Designing a minibinder against a DUF4259 domain

An acidic protein surface poses an awkward chemical problem. Its carboxylates are comfortable in water, so a binder must repay the cost of displacing that water while also fitting the greasy side chains among them. The target here, a DUF4259 domain-containing protein from unclassified Bacteroidota, offered such a surface. All structures and outcomes below came from a predictive model, and real binding may differ.

The target sequence was: MTNSTFSNFESETTATFTEDLIVNGYGLIAIALETIIDDAENADIISCEEALLSSEIIAAATGNPAHDFPGDLLEWMHTHIPQGSAEHANLLEMREKAADAIDNIVTNSELRELWEDTNSFSEWFDAQVALQKRILE

The starting binder, an 89-residue helical minibinder, was: QADRAMIAAIIMLLRRFRRYGEYFPDEEAEEIYARLKELLDILREYRNSGDPEFDRELRREISEFLAEASDALRRLRRIARAIRRRRRR

Folding the sequences together gives this model.
């Protein structure tokens, strides 16, 4: 898949959620994931995108960041979620929840419905499967 | 602290209610959004009153409102999904 252009980091949701994370702290991550776990079928596109960005942050915390992980978000993580911190450990404890949220999003969600109607569905789907592997690895 | 968790919950609710207000205005949703902004300001500036029972009661009341807001949000999500499915037919 040498020509893939899909990224979980390029939506307007991603930009605004990143700003909120930087200003208000990493506690938003747990809520983003729980929203999907509690009611994935009724979760909207924004909630799905917030959960996928949160999952990318957890993957980065495990040492497996996406190749296009934003530099400002990585700097924020190094400052506020350094290895060895309680914050870092809390993110690692959420790996299974993130994997479950990804499963729910790719199986039955408003975001999946959006991508099913495009030529890029397989690219989007494969990206989320790869994200899940990076979290659990 | 405990207040950080409430602040995070309010911020996430504000993000979600703003979305629905842009798609289909709803007076109840607008009132909840305004109240959430007010509670956020209160929690960010709140200092304990010196009366632990009062402080505990205030936080309990905020938590009850957040549960109410979450229930309202679930109703709005179901409405939004139903509208979208109608438009796809």
């Amino acid at each position: 898949m040498t020509n893939s252009t899909f990224s979980n980091f390029e939506s307007e949701t991603t930009a605004t959620f990143t700003e909120d994370l930087i200003v208000n702290g990493y506690g938003l991550i747990a809520i983003a994931l729980e929203t999907i776990i509690d009611d994935a079928e009724n979760a909207d596109i924004i909630s799905c995108e917030e959960a996928l960005l949160s999952s990318e942050i957890i993957a980065a915390a495990t040492g497996n960041p996406a190749h296009d992980f934003p530099g400002d978000l990585l700097e924020w993580m190094h400052t506020h979620i350094p290895q060895g911190s309680a914050e870092h450990a809390n993110l690692l404890e959420m790996r299974e929840k993130a994997a479950d949220a990804i499963d729910n999003i790719v199986t039955n969600s408003e975001l999946r419905e959006l991508w099913e109607d495009t030529n890029s569905f397989s690219e989007w789907f494969d990206a989320q499967v790869a994200l899940q592997k990076r979290i659990l690895e | 602290q405990a207040d950080r968790a409430m602040i995070a919950a309010i911020i996430m609710l504000l993000r979600r209610f703003r979305r629905y207000g842009e798609y289909f205005p709803d007076e109840e949703a607008e009132e909840i959004y305004a109240r959430l902004k007010e509670l956020l300001d209160i929690l960010r500036e709140y200092r304990n009153s010196g009366d632990p029972e009062f402080d505990r009661e205030l936080r309990r009341e905020i938590s009850e409102f957040l549960a109410e807001a979450s229930d309202a949000l679930r109703r709005l999500r179901r409405i939004a999904r139903a509208i979208r499915r109608r438009r796809r037919r």

The binder's first helix lay against the target's hydrophobic F17, L28, I31 and A32 and reached its acidic D20, D44 and E50. The third helix met the target's loop around N42 and its E110 and E113. Each trial made one change to the parent sequence, meaning the best design up to that point.

The first trial was R77Y, in the binder's third helix, where the arginine had rested against the target's N42 and hydrogen-bonded to S47. The change seemed to enhance predicted affinity and was carried forward. The tyrosine lay against the target's D44, and the binder's R81 and R88 gained packing farther along, although R16 and R84 each lost a salt bridge. An uncharged side chain may have fitted this loop better than another arginine in an already crowded cluster of positive charges.

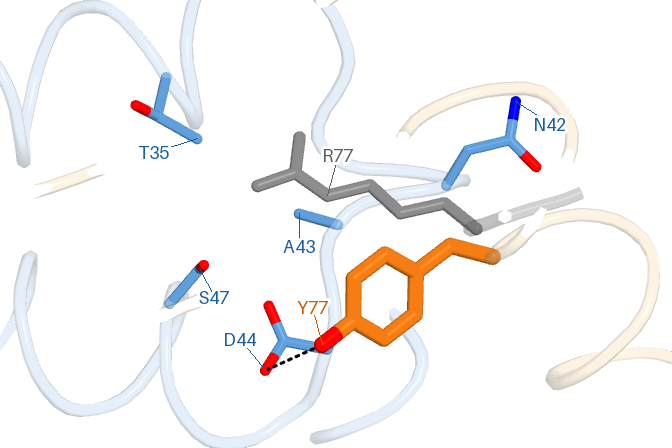
R77Y near the target's N42, D44 and S47, with the old side chain gray, the new one orange and target residues blue. Dashes in these pictures mark polar contacts in a single prediction; the text goes by what most predictions agree on, which may be fewer bonds.

Next door, R78E replaced a binder arginine that only grazed the target's N42. With this change, the binder was expected to bind less readily, and the parent was kept. The glutamate found no lasting partner. A negative charge near the target's acidic loop was plausibly unwelcome even without direct contact.

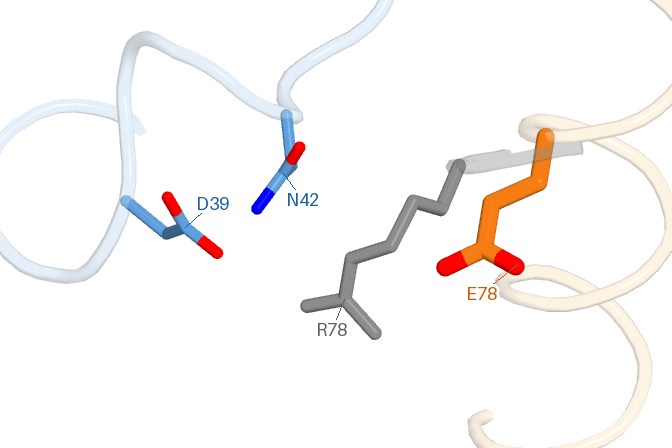
R78E beside the target's D39 and N42.

A8G removed a methyl group in the binder's first helix that had brushed the target's G27, L28 and I31. Carrying A8G, the binder was predicted to be far weaker than the parent. The model could not place it with confidence. Glycine favors helices much less than alanine does, so it may have loosened this segment as well as giving up a little hydrophobic contact.

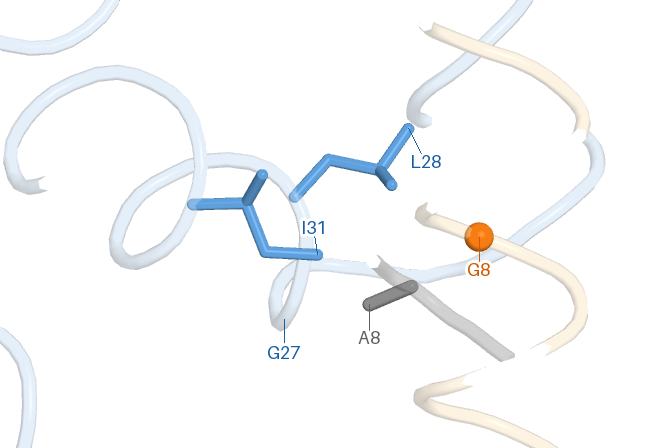
A8G opposite the target's G27, L28 and I31.

R16E reversed the charge of a first-helix residue that formed a salt bridge with the target's D44 and a hydrogen bond with S47. The computed verdict on binding was strongly unfavorable, and no reliable arrangement of the complex emerged. A carboxylate here would have faced the target's D44 and nearby E50, probably turning attraction into repulsion.

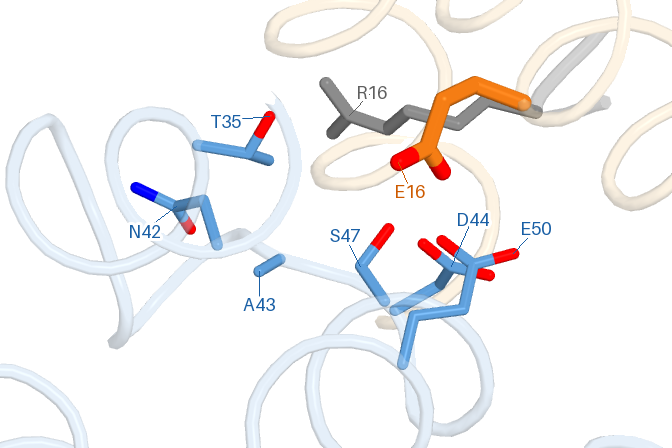
R16E laid onto the parent's pose, near the target's D44, S47 and E50.

Y77M exchanged the binder tyrosine lying against the target's D44 for a flexible, nonpolar chain. For this variant, predicted binding persisted essentially unchanged, and the tyrosine stayed. Methionine leaned on the target's A43 instead. This suggested that the position suited a sizeable uncharged side chain and did not strictly need a ring.

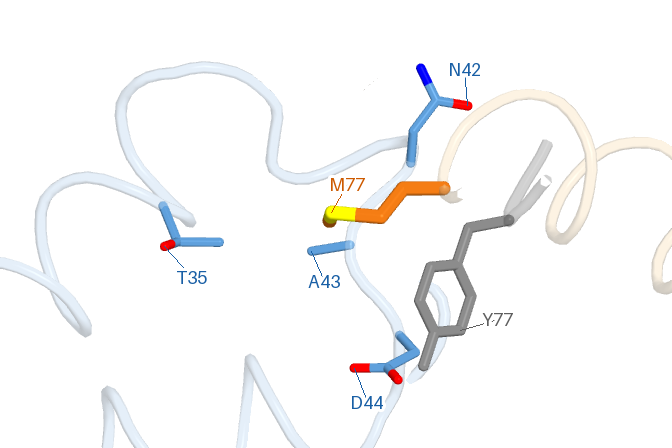
Y77M beside the target's N42, A43 and D44.

A5Y enlarged a residue near the start of the binder's first helix, where alanine had scarcely reached the target's I31. In terms of modelled binding, it was an improvement over the parent and was adopted. The tyrosine packed against the target's I31 and E34 and hydrogen-bonded to E34. It seemed to suit a boundary between greasy and charged surface, offering a ring to one and a hydroxyl to the other.

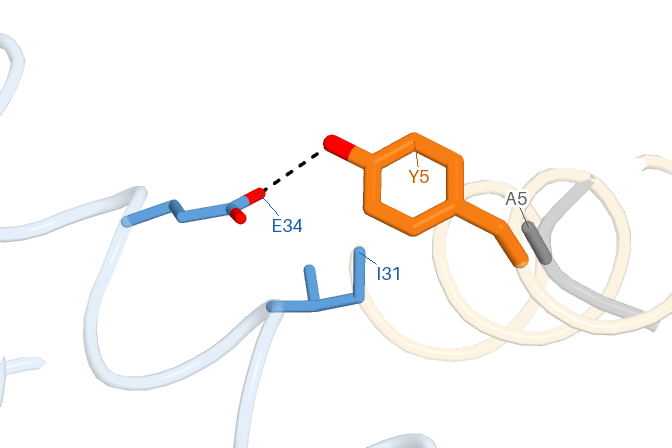
A5Y with the target's I31 and E34.

R84K kept the positive charge of a third-helix residue that formed a salt bridge with the target's E110. The change seemed to diminish predicted affinity sharply and was dropped. Lysine still paired with E110, but in the distant first helix the binder's I11, M12 and R15 lost contacts with the target's L28, F17 and T16 backbone. Arginine's reach may have helped seat the whole binder, though the local contacts did not explain so large a loss.

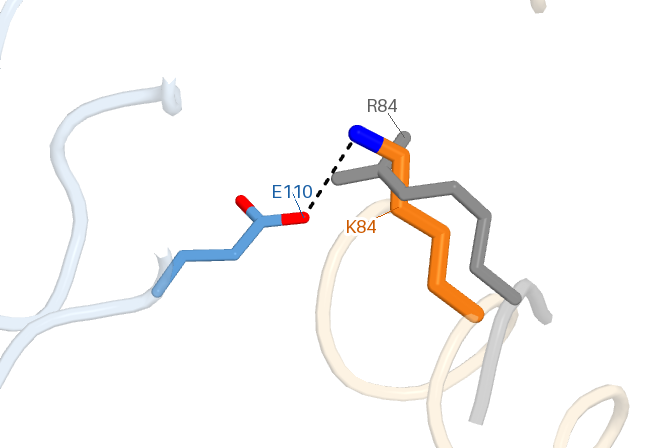
R84K and the target's E110.

Y5F removed only the hydroxyl from the binder tyrosine that packed on the target's I31 and E34 and hydrogen-bonded to E34. So altered, the binder was expected to bind much less readily, and the model found no convincing placement for it. This pointed to the hydroxyl as central to tyrosine's benefit. A bare ring may have crowded the carboxylate without compensating it, a cost that the small original alanine would have avoided.

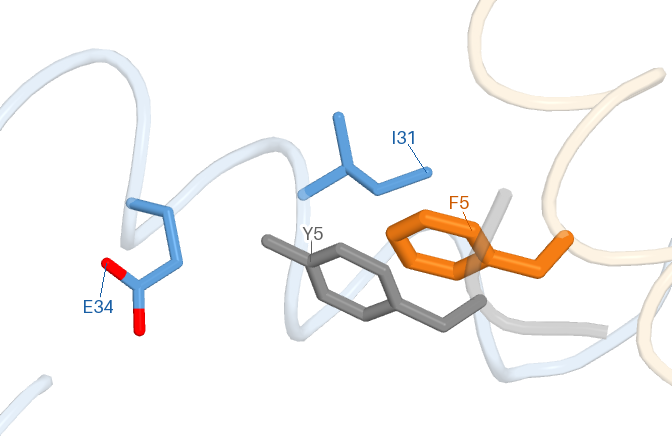
Y5F next to the target's I31 and E34.

R19Y replaced a well-connected arginine in the binder's first helix, which made salt bridges with the target's D44 and E50, hydrogen-bonded to S47 and packed on I46. Carrying R19Y, the design was predicted to be a stronger binder, and it became the parent sequence. The tyrosine kept only the packing on I46. However, the binder's R16 and Y20 gained polar contacts with the target's D44, and R15 with the T13 backbone, while Y77 and R81 lost hydrogen bonds. The ring probably covered the isoleucine well and left the acids to its neighbors, so losing salt bridges need not have been costly.

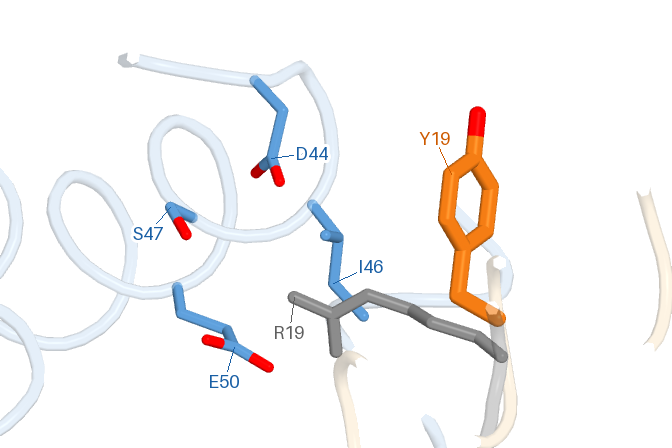
R19Y among the target's D44, I46, S47 and E50.

R16K put a different cation at the binder position that engaged the target's D44 and S47. The computed verdict on binding was neutral, so arginine remained. Lysine kept the hydrogen bond to S47 and packed against I46 and S47, without the salt bridge. Set beside R16E, this suggested that positive charge in the area mattered more than one particular ion pair.

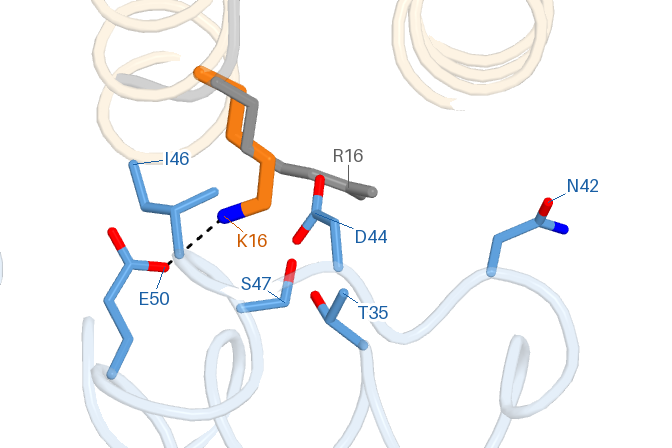
R16K near the target's D44, I46 and S47.

S70K added a charge in the binder's third helix, where serine had no persistent contact with the target. For this variant, modelled binding stayed about the same, and the parent was retained. The lysine found no partner either, so extra positive charge away from the interface apparently offered little.

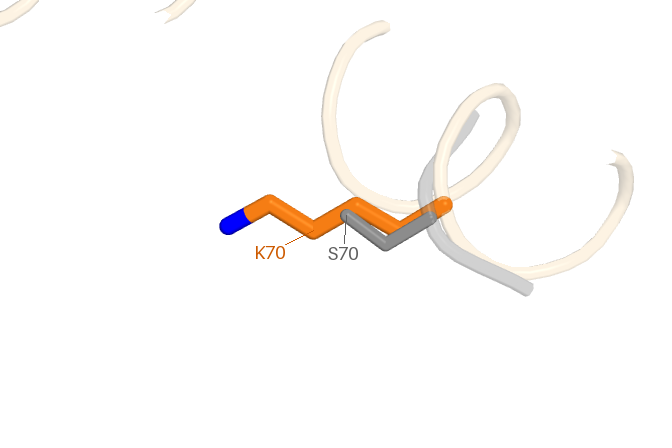
S70K, with no target residue close enough to draw.

R85K altered a third-helix arginine that had paired with the target's E113 in the starting design but had no stable contact in the current parent. In terms of predicted binding, it was neither a gain nor a loss, and it was not kept. Lysine also stayed clear of the target, which probably explained why this swap was tolerated here and not at neighboring position 84.

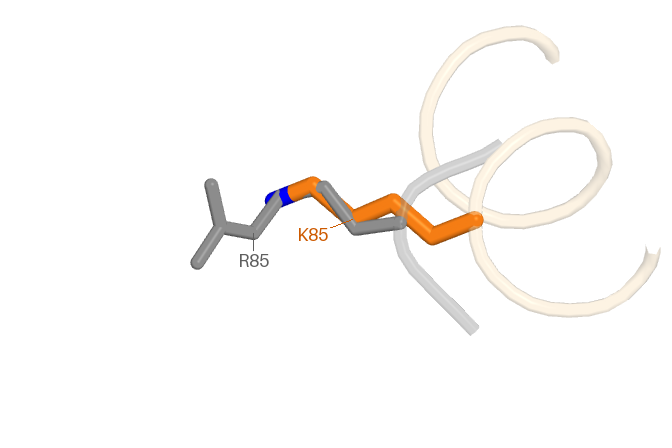
R85K, with no target residue within drawing range.

R15W put a bulky ring in the middle of the binder's first helix. The arginine there had formed salt bridges with the target's D20 and E50, hydrogen-bonded to the T13 backbone and to T16, and packed on T16 and F17. The change seemed to diminish predicted affinity severely, leaving no dependable model of the complex. Tryptophan lacked the charge and probably the shape to sustain that network.

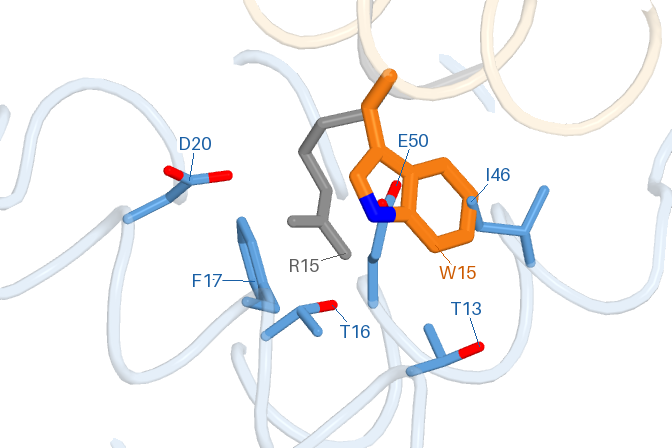
R15W laid onto the parent's pose, among the target's T13, T16, F17, D20 and E50.

A8H enlarged the binder alanine that now packed on the target's L28. With histidine there, the binder was expected to bind about as before, and alanine was retained. The ring lay against the target's G27 and L28 and hydrogen-bonded to the N24 backbone, while the binder's Y5 lost its packing on E34. Taken with A8G, this implied that the position needed a side chain but gained little from a larger one.

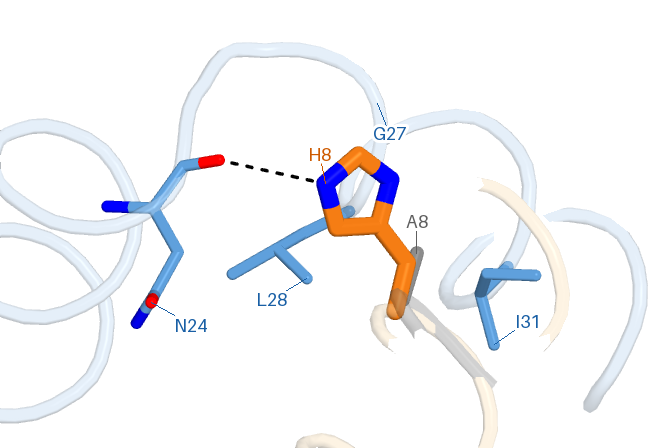
A8H opposite the target's N24, G27 and L28.

R15K preserved the charge of the binder arginine linking the target's T13, T16, F17, D20 and E50. Carrying it, the binder was predicted to be much weaker than the parent. Lysine kept the salt bridges to D20 and E50 but lost the hydrogen bonds to T13 and T16 and the packing on T16 and F17. Charge alone appeared insufficient. Arginine's flat guanidinium group can donate hydrogen bonds in several directions, which neither replacement could match.

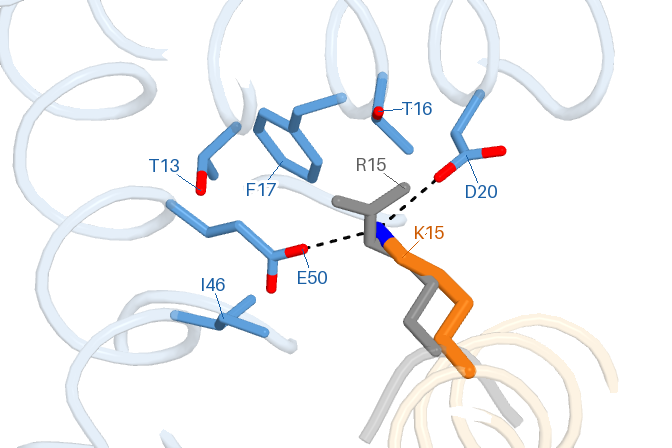
R15K among the target's T13, T16, F17, D20 and E50.

R16Q substituted a neutral, polar side chain for the binder arginine that met the target's D44 and S47. The computed verdict on binding was heavily unfavorable, and the binder's placement became uncertain. Glutamine could donate hydrogen bonds and brought no repelling charge, so the result strengthened the inference that this position needed a cation.

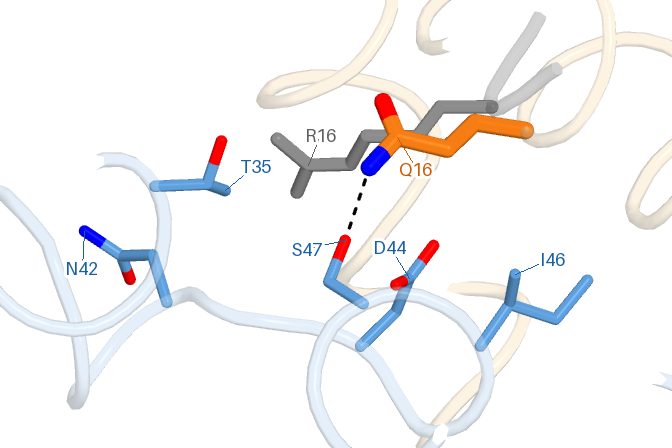
R16Q near the target's D44, I46 and S47.

R78P introduced proline into the binder's third helix, replacing the arginine that lightly touched the target's N42. For this variant, predicted binding deteriorated greatly. The binder sat in a different orientation, with the proline against the target's E12 and I46. Proline cannot donate a backbone hydrogen bond and may have distorted the helix, besides removing a positive charge as R78E had.

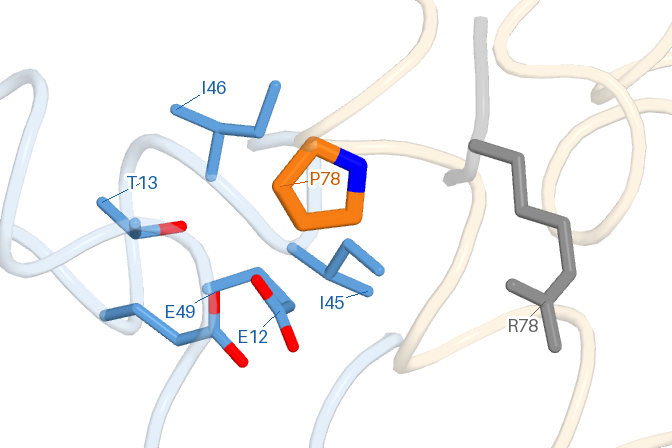
R78P near the target's E12 and I46, with the parent binder laid onto the variant's pose.

M12F stiffened and enlarged a first-helix binder residue nestled among the target's F17, L28, I31, A32 and E50. In terms of modelled binding, it was a large step backward from the parent, and no trustworthy complex was obtained. Methionine can bend to fit an irregular hollow, whereas the rigid ring probably could not, despite being hydrophobic.

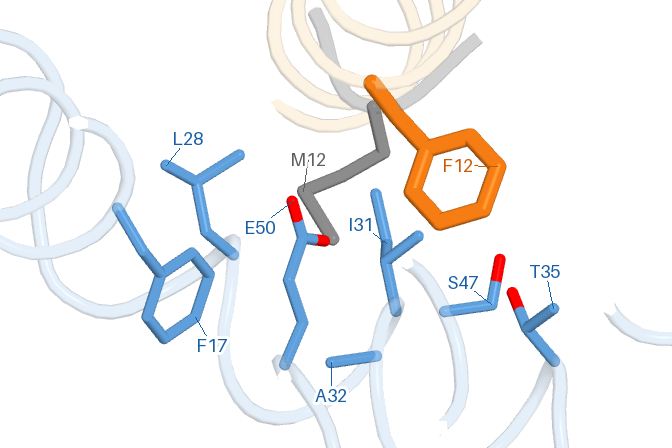
M12F among the target's F17, L28, I31, A32 and E50.

The best design overall combined R77Y, A5Y and R19Y. It was predicted to bind far better than the starting design, with a confidently modelled interface.

Its sequence was: QADRYMIAAIIMLLRRFRYYGEYFPDEEAEEIYARLKELLDILREYRNSGDPEFDRELRREISEFLAEASDALRRLYRIARAIRRRRRR

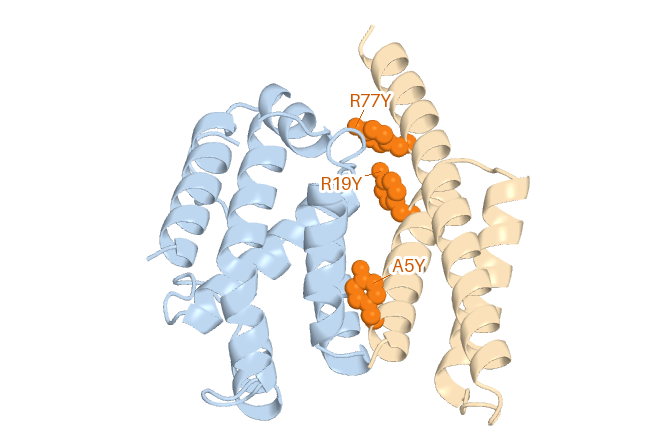
The final complex, with the target pale blue, the binder pale orange and the side chains that differ from the start as orange spheres.

The predictions favored a first helix that matched both the greasy and the acidic parts of this target. At its center, they favored flexible M12 in the hydrophobic hollow, arginine specifically at position 15, and either arginine or lysine at 16. Around that center, they favored a hydroxyl-bearing ring at binder position 5 for the target's I31 and E34, tyrosine at 19 over its I46, and alanine or histidine at 8. The binder's I11, Y20 and R44 also made contacts but were never varied.

On the binder's third helix, the predictions favored an uncharged tyrosine or methionine at 77 against the target's loop, and arginine at 84 facing its E110. The binder's R74, R81 and R88 paired with the target's D39, E113 and D117, though their importance went untested, and lysine at 70 or 85 made little difference. The predictions argued against acids at binder positions 16 and 78, glycine or proline at the helical sites tried, rings at 12 and 15, and removing the hydroxyl at 5 or the charge at 16. They also warned against assuming that lysine could stand in for arginine wherever a salt bridge survived.